Q: The target is a tetratricopeptide repeat protein from Psychrobacter, possibly just one domain of it: MTVSAIAIQEFEEDDFIECTQQTLEDIRDFNVYEAAAEKGDPSAQSEVAVMYFIGQGVIKDIPTGIKWLEKSANQGDATAQHHLSLMYNRGYGVRQSKMEAKKWFGKACDNGSQSACDEYRKLNQK

The starting binder is a nanobody: QVQLVESGGGLVQPGGSLRLSCAASGSLDDLNVLGWYRQAPGEQRESVASMILFGEDKYADSVKGRFTISRDNAKNTVALQMNSLKPEDTAVYYCHAAYTTRYSSENYWGQGTQVTVSS

The predicted pose of the binder on its target:
């Protein structure tokens, strides 16, 4: 299962009812992804990290999300490496570090993320 | 809970540059959307630049290549570098921050700073 992109629009009563249904589905999805992440699946580890960052199916917990993201990134998952680099570049949940961001952008680039290659190039110019 | 204060607006000639700054009174770490909006007289407020968690920075087509959004976590600020300014960039610019999920959105706005591009 893959976590869908989240979009928030103006709420109506039908949206509120659908949001409650979505919350139950999100809890079930989290449990599935967490089980796969515990078994070492790097894609699942990256998804669980995102769920912790935005409180989807689980109570928001940035430090726990970072731990999962690091596990995925250390296994070479380019998406996780790119996310970790963005977190360091922006100081989200970690102390801001252009050096760490550049390192992780470079790894994500090596593992096939073109957007990470572009970001790596930008940081080298400055 | 989070208060935003813009600075750096003013009068500038076409082709000039300005740097807007937005100081926050609370931690920006609790927020997943940071951005700048603008509103010209008689127009709706429009997004100019945004920085979202796990996404590339986004810009309105009219400002791409000329404007750059950035964050300084140590200073707890968000900035907008505006280069090659044009008269059509004249507007009140608002700092925006939000914590947005599929379930809710908590939005914070600054009071705005005037940018005027005129010869």
């Amino acid at each position: 299962m893959t976590v869908s992109a989240i979009a928030i629009q103006e709420f109506e009563e039908d949206d509120f009812i659908e949001c409650t249904q979505q919350t139950l589905e999100d809890i079930r999805d989290f449990n599935v992804y967490e089980a796969a992440a515990e078994k070492g699946d790097p894609s699942a580890q990256s998804e669980v990290a995102v769920m912790y960052f935005i409180g989807q199916g689980v109570i928001k917990d940035i430090p726990t999300g970072i731990k999962w993201l690091e596990k995925s990134a250390n296994q070479g998952d380019a998406t996780a490496q790119h996310h970790l680099s963005l977190m360091y570049n922006r100081g989200y949940g970690v102390r801001q570090s252009k050096m760490e961001a550049k390192k992780w952008f470079g790894k994500a680039c090596d593992n096939g993320s073109q957007s990470a290659c572009d970001e790596y190039r930008k940081l080298n110019q400055k | 809970q989070v208060q935003l204060v813009e600075s750096g607006g003013g009068l500038v000639q076409p082709g000039g540059s300005l740097r807007l700054s937005c100081a926050a009174s609370g931690s920006l770490d609790d927020l997943n959307v940071l951005g700048w909006y603008r509103q010209a007289p008689g127009e709706q407020r429009e997004s100019v630049a945004s920085m979202i968690l796990f996404g590339e920075d986004k810009y309105a087509d009219s400002v791409k290549g000329r404007f750059t959004i950035s964050r300084d976590n140590a200073k707890n600020t968000v900035a907008l570098q505006m280069n090659s300014l044009k008269p059509e960039d004249t507007a009140v610019y608002y700092c925006h921050a939000a914590y947005t999920t599929r379930y809710s959105s908590e939005n914070y706005w600054g009071q705005g700073t005037q940018v005027t591009v005129s010869s």

Where do they meet?

A: On a largely helical surface. Numbering each chain sequentially, the nanobody's CDR2 lies against the target's Arg90, Tyr92 and a pocket formed by Val50, Phe53, His83 and Met87. CDR3 reaches the target's Gln22, Asp26 and Lys60. All structures here, and all verdicts on whether binding improves, are computed rather than measured. Each variant edits the template, meaning the best nanobody so far.

Q: Would glycine in place of Phe54 make a stronger or a weaker candidate?

A: Weaker, the predictions suggest. This CDR2 ring fills the target's pocket, and the glycine variant has no reliable pose. Removing the side chain probably removes a hydrophobic anchor.

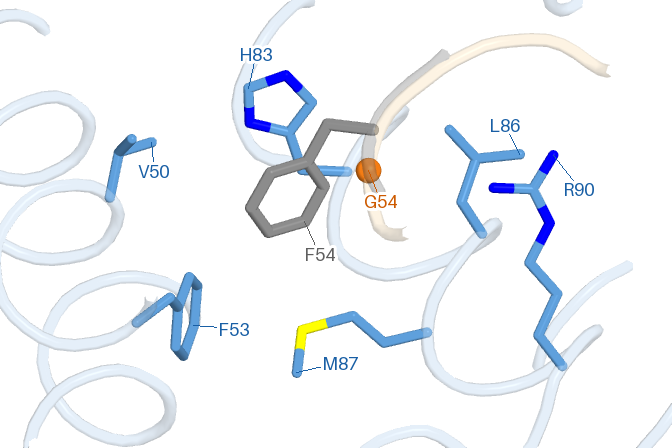
Glycine in place of Phe54, overlaid on the earlier pose near target Phe53 and Met87, with old side chains gray, new ones orange and target residues blue. These views use one predicted model apiece and draw its polar contacts as dashes; the text follows the consensus of the predictions, so the two can differ.

Q: How would you classify methionine in place of Leu31 with lysine in place of Leu53?

A: Detrimental to predicted affinity. Leu31 in CDR1 only grazes the target's Tyr92, while Leu53 in CDR2 rests against it. Charged lysine may suit that aromatic surface poorly, but the pose is uncertain and either edit could be responsible.

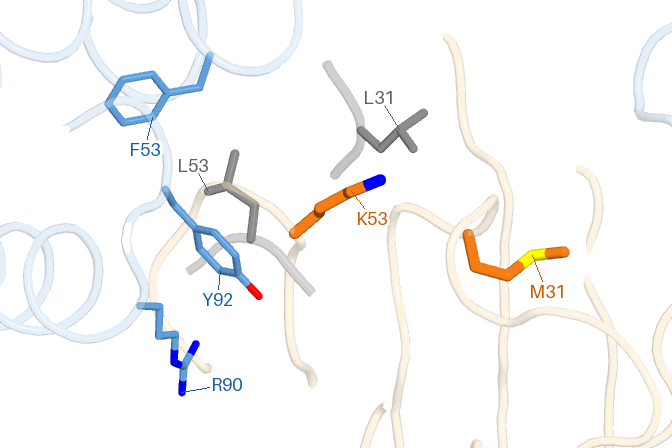
Methionine in place of Leu31 and lysine in place of Leu53, near target Tyr92.

Q: Suppose isoleucine goes in place of both Phe54 and Thr101. An upgrade?

A: No, a predicted downgrade, with no dependable pose. Thr101 in CDR3 merely brushes the target's Ile54. Isoleucine may fill the pocket less well than phenylalanine, though the edits are not separated.

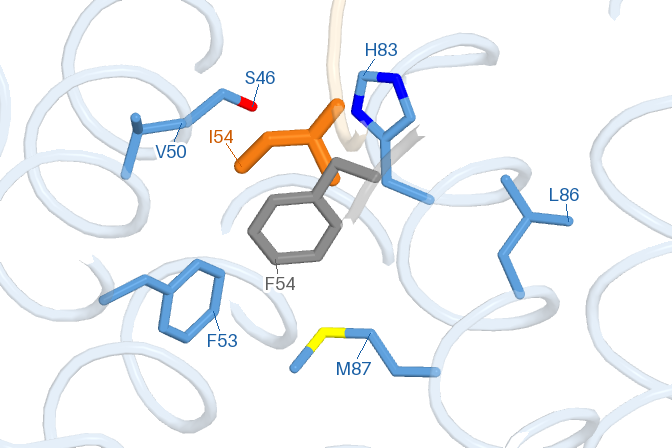
Isoleucine in place of Phe54, near target Val50, Phe53 and Met87.

Q: Does binding rise with lysine in place of Arg102?

A: No, it is expected to stay flat. This CDR3 arginine lies against the target's Gln22 and forms a salt bridge with its Asp26. Lysine keeps the charge, but its pose is too uncertain to show whether the bridge survives. The starting nanobody remains the template.

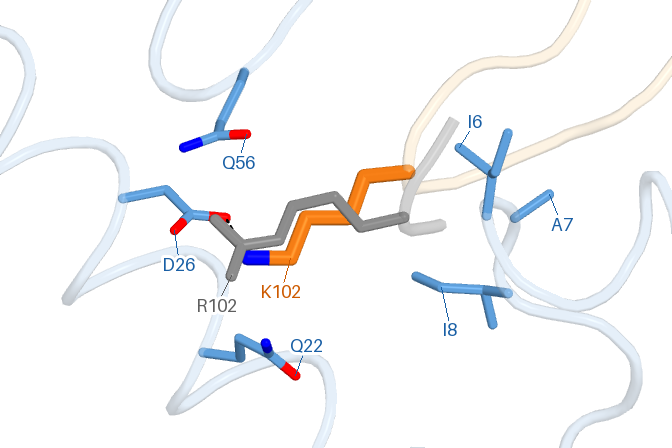
Lysine in place of Arg102, near target Gln22 and Asp26.

Q: Is glutamine in place of Gly55 an upgrade?

A: Yes, a large predicted upgrade, and it becomes the template. Both residues hydrogen-bond through their backbone to the target's Arg90. Elsewhere, nanobody Asp29 gains contacts with target Lys60 and Tyr92, and framework Asn73 bonds to target Gly91's backbone, while framework Arg71 loses its bond to target Gln96. Replacing flexible glycine may steady CDR2, but the local contacts don't explain the gain.

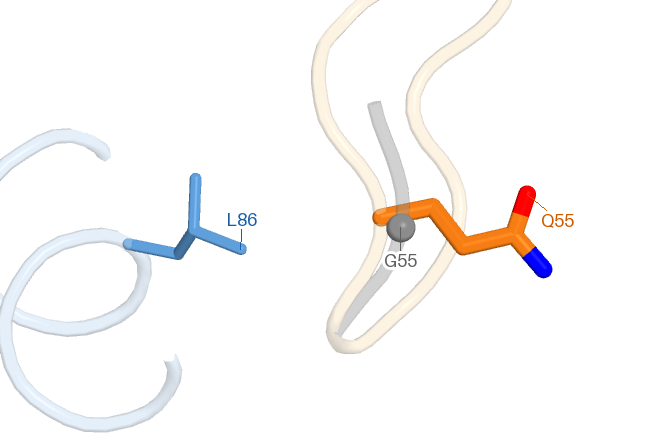
Glutamine in place of Gly55, near target Leu86.

Q: Would aspartate in place of Glu56, with arginine in place of Tyr103, be stronger or weaker?

A: Stronger in the models, so both edits carry forward. In CDR2, Glu56 hydrogen-bonds to the target's Ser115; the shorter aspartate bonds to its His82 as well, despite the like-charged Glu119 nearby. In CDR3, Arg103 trades tyrosine's hydrogen bond to target Asp26 for contact with Gln22. The added bond may help, but neither edit is isolated.

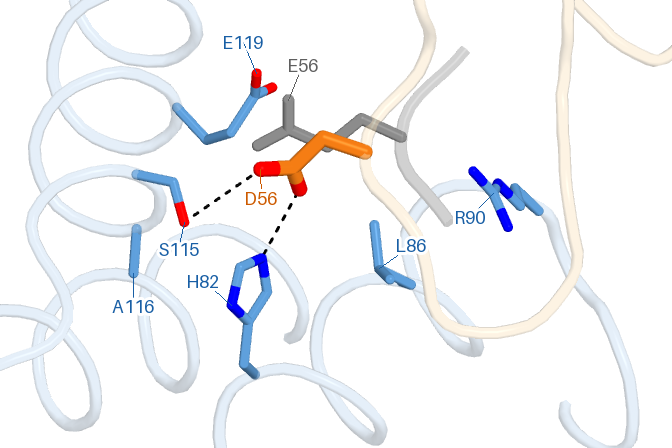
Aspartate in place of Glu56, near target His82, Ser115 and Glu119.

Q: Is asparagine in place of Tyr99 enhancing, neutral or detrimental?

A: Neutral, as modelled, so the template stands. This CDR3 tyrosine hydrogen-bonds to the backbone of the target's Ile54, whereas asparagine makes no lasting contact. That bond appears dispensable.

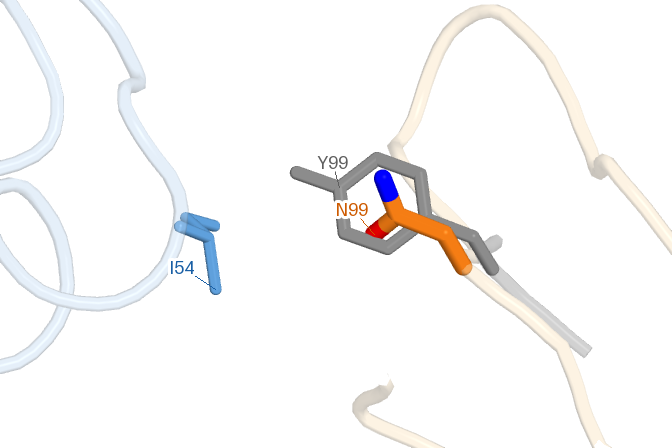
Asparagine in place of Tyr99, near target Ile54.

Q: Suppose someone puts serine in place of Asp57. Would that be an upgrade?

A: No, a steep predicted downgrade. This CDR2 aspartate forms a salt bridge with the target's Arg90. Serine offers only an uncharged hydrogen bond, and nanobody Asn73 loses its bond to Arg90's backbone. The negative charge seems to matter.

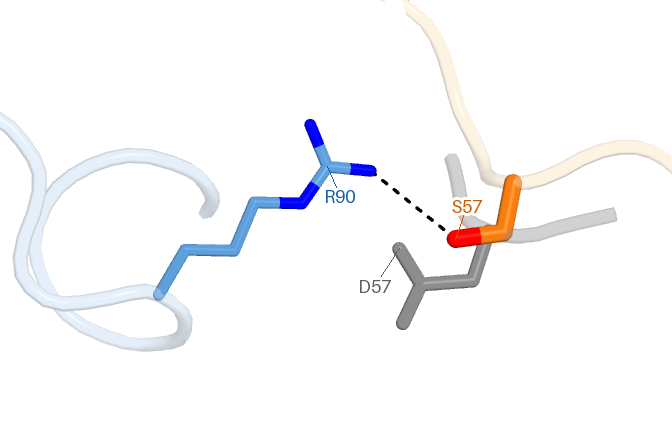
Serine in place of Asp57, near target Arg90.

Q: Does binding rise after glycine in place of Asp56 and lysine in place of Arg102?

A: No, predicted binding falls sharply. Glycine gives up the bonds to the target's His82 and Ser115. Lysine touches target Gln56 but lacks the salt bridge to Asp26. Since lysine alone was neutral on an earlier template, suspicion falls mainly on glycine.

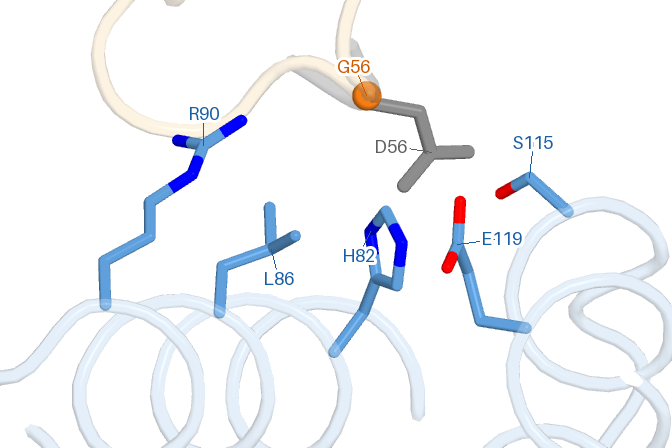
Glycine in place of Asp56, near target His82 and Ser115.

Q: Is glutamine in place of Met51, with tryptophan in place of Asp56, an upgrade?

A: No, a major predicted downgrade, without a trustworthy pose. Met51 in CDR2 lies along the target's Arg90, and polar glutamine may be a poor substitute. Bulky tryptophan is also unlikely to reproduce aspartate's hydrogen bonds. Either could be the cause.

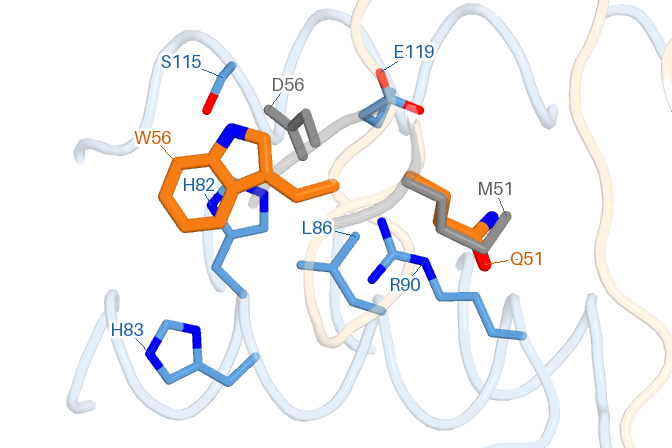
Glutamine in place of Met51 and tryptophan in place of Asp56, overlaid on the earlier pose near target His82 and Arg90.

Q: Would leucine in place of Asp56, with tryptophan in place of Tyr99, be stronger or weaker?

A: Much weaker, by prediction. The pose shifts, and tryptophan leans on the target's Ile54 instead of bonding to its backbone. Leucine touches target His82 and Glu119, but its side chain cannot hydrogen-bond. Though close to aspartate in size, it probably suits this polar patch badly.

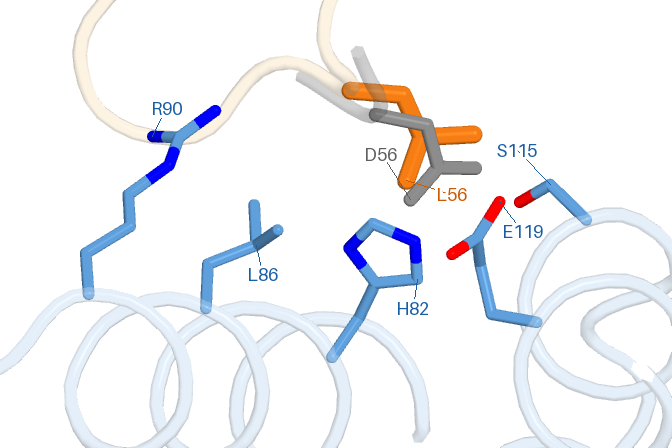
Leucine in place of Asp56, near target His82, Ser115 and Glu119.

Q: How would you classify valine in place of Phe54 with glutamine in place of Tyr99?

A: Detrimental, in the models. Valine stays in the target's pocket and adds a backbone hydrogen bond to His83, but no longer reaches Val50. Glutamine just skims target Ile54 and Lys60. Because position 99 tolerates asparagine, the underfilled pocket is the likelier cause.

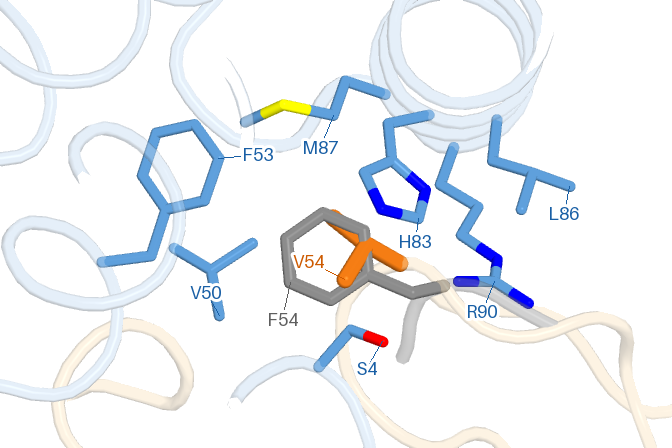
Valine in place of Phe54, near target Val50, Phe53, His83 and Met87.

Q: Suppose tyrosine goes in place of Asp57. Is that an upgrade?

A: No, a large predicted downgrade. The ring rests on the target's Arg90, but the salt bridge is gone, as is nanobody Arg103's contact with target Gln22. As with serine, touching Arg90 seems no substitute for pairing with its charge.

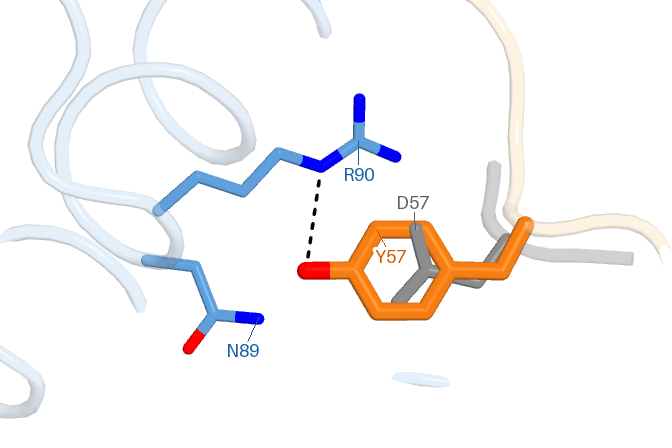
Tyrosine in place of Asp57, near target Arg90.

Q: Does binding rise with phenylalanine in place of Asp29 and glutamine in place of Asp30?

A: No, it is expected to fall. In CDR1, Phe29 keeps the contacts with the target's Tyr92 but loses a backbone hydrogen bond to its Lys60. Position 30 grazes Lys60 either way. Removing two negative charges near that lysine may outweigh CDR3's new contacts, including a salt bridge from Arg102 to the target's own Asp29.

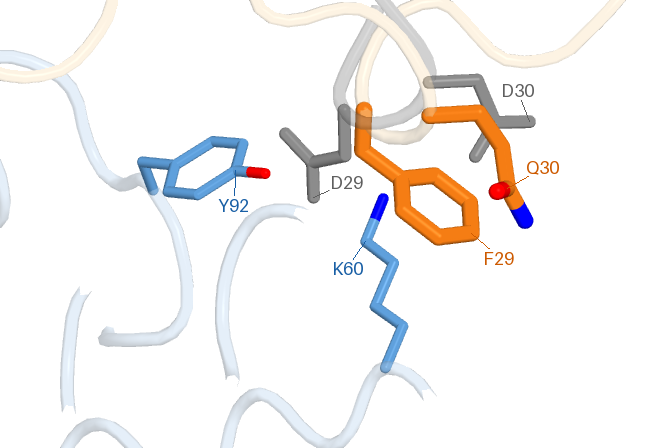
Phenylalanine in place of Asp29 and glutamine in place of Asp30, near target Lys60 and Tyr92.

Q: Is glutamate in place of Gln55 an upgrade?

A: No, a predicted sidegrade, so glutamine stays. The backbone bond to the target's Arg90 persists, and this position appears indifferent to the added charge.

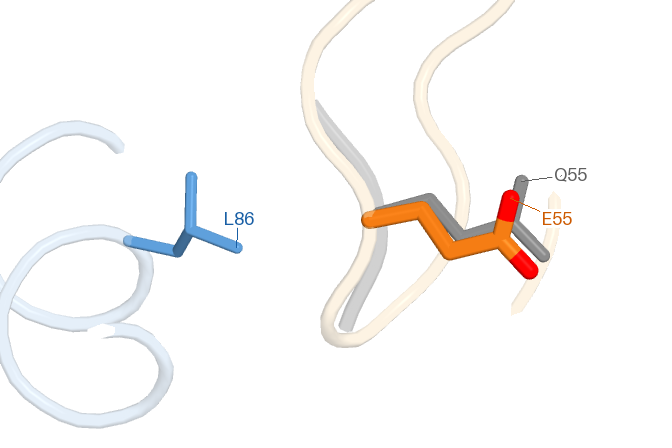
Glutamate in place of Gln55, near target Leu86.

Q: Would tryptophan in place of Tyr99, with histidine in place of Arg103, be stronger or weaker?

A: Stronger, the predictions say, and this becomes the template. Tryptophan exchanges the hydrogen bond to the target's Ile54 for hydrophobic contact. Histidine keeps the contact with target Gln22 and adds a hydrogen bond to Asp26, while nanobody Arg102 gains a salt bridge to target Asp29. The credit cannot be divided, but the result suggests leucine caused the earlier drop involving Trp99.

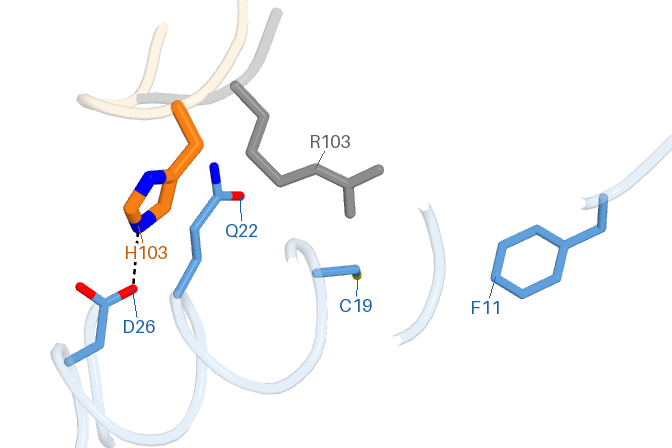
Histidine in place of Arg103, near target Gln22 and Asp26.

Q: How would you classify phenylalanine in place of Ile52 with lysine in place of Leu53?

A: Strongly detrimental to predicted affinity, with no settled pose. Ile52's backbone bonds to the target's Arg90, and Leu53 covers its Tyr92. Both variants carrying Lys53 fare worse, although the larger ring might also distort CDR2.

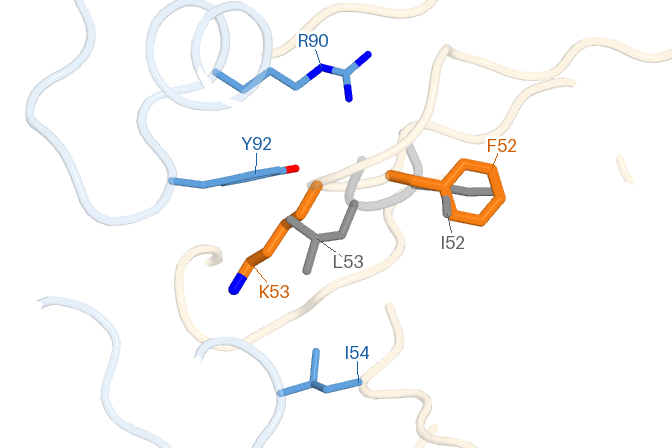
Phenylalanine in place of Ile52 and lysine in place of Leu53, near target Arg90 and Tyr92.

Q: Suppose tyrosine goes in place of Asp29 and phenylalanine in place of Asp56. An upgrade?

A: No, a severe predicted downgrade. The nanobody docks differently. Position 29 leaves the target's Lys60 for the patch around His82 and Ser115, which Asp56 had held, and Phe56 finds no stable partner. Losing both aspartates' contacts plausibly undoes the original pose.

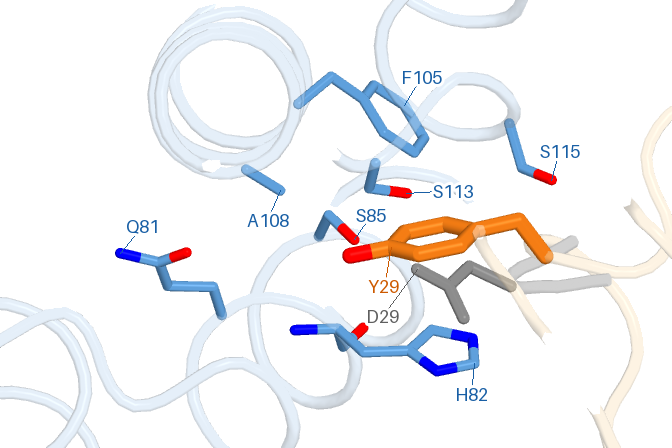
Tyrosine in place of Asp29, near target His82, Phe105 and Ser115, with the old binder overlaid on the new pose.

Q: Which design comes out best?

A: The template carrying Gln55, Asp56, Trp99 and His103. Its interface is confidently modelled, and it is predicted to bind far better than the start: QVQLVESGGGLVQPGGSLRLSCAASGSLDDLNVLGWYRQAPGEQRESVASMILFQDDKYADSVKGRFTISRDNAKNTVALQMNSLKPEDTAVYYCHAAWTTRHSSENYWGQGTQVTVSS

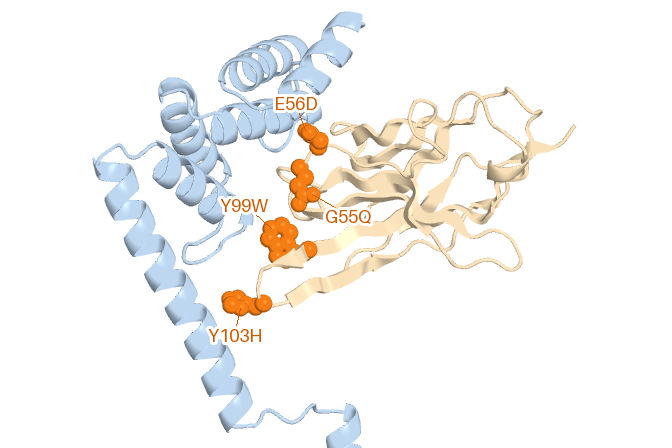
The final complex, with the target pale blue, the nanobody pale orange and side chains that differ from the start as orange spheres.

Q: What does this target want from a binder?

A: The predictions favor an interface carried by CDR2: phenylalanine at 54 filling the target's pocket, aspartate at 57 pairing with its Arg90, and aspartate at 56 bonding to its His82 and Ser115. Glutamine or glutamate beats glycine at 55, and hydrophobic residues at 51 to 53 are best kept.

Around that core, they favor CDR1 aspartates near the target's Lys60, and a positive residue at 102 with histidine at 103 facing its Asp26. Position 99 is more forgiving, with tryptophan in the best design. Avoid shrinking Phe54, neutralizing Asp57, putting glycine or hydrophobic residues at 56, and, more tentatively, lysine at 53 or aromatics at 29.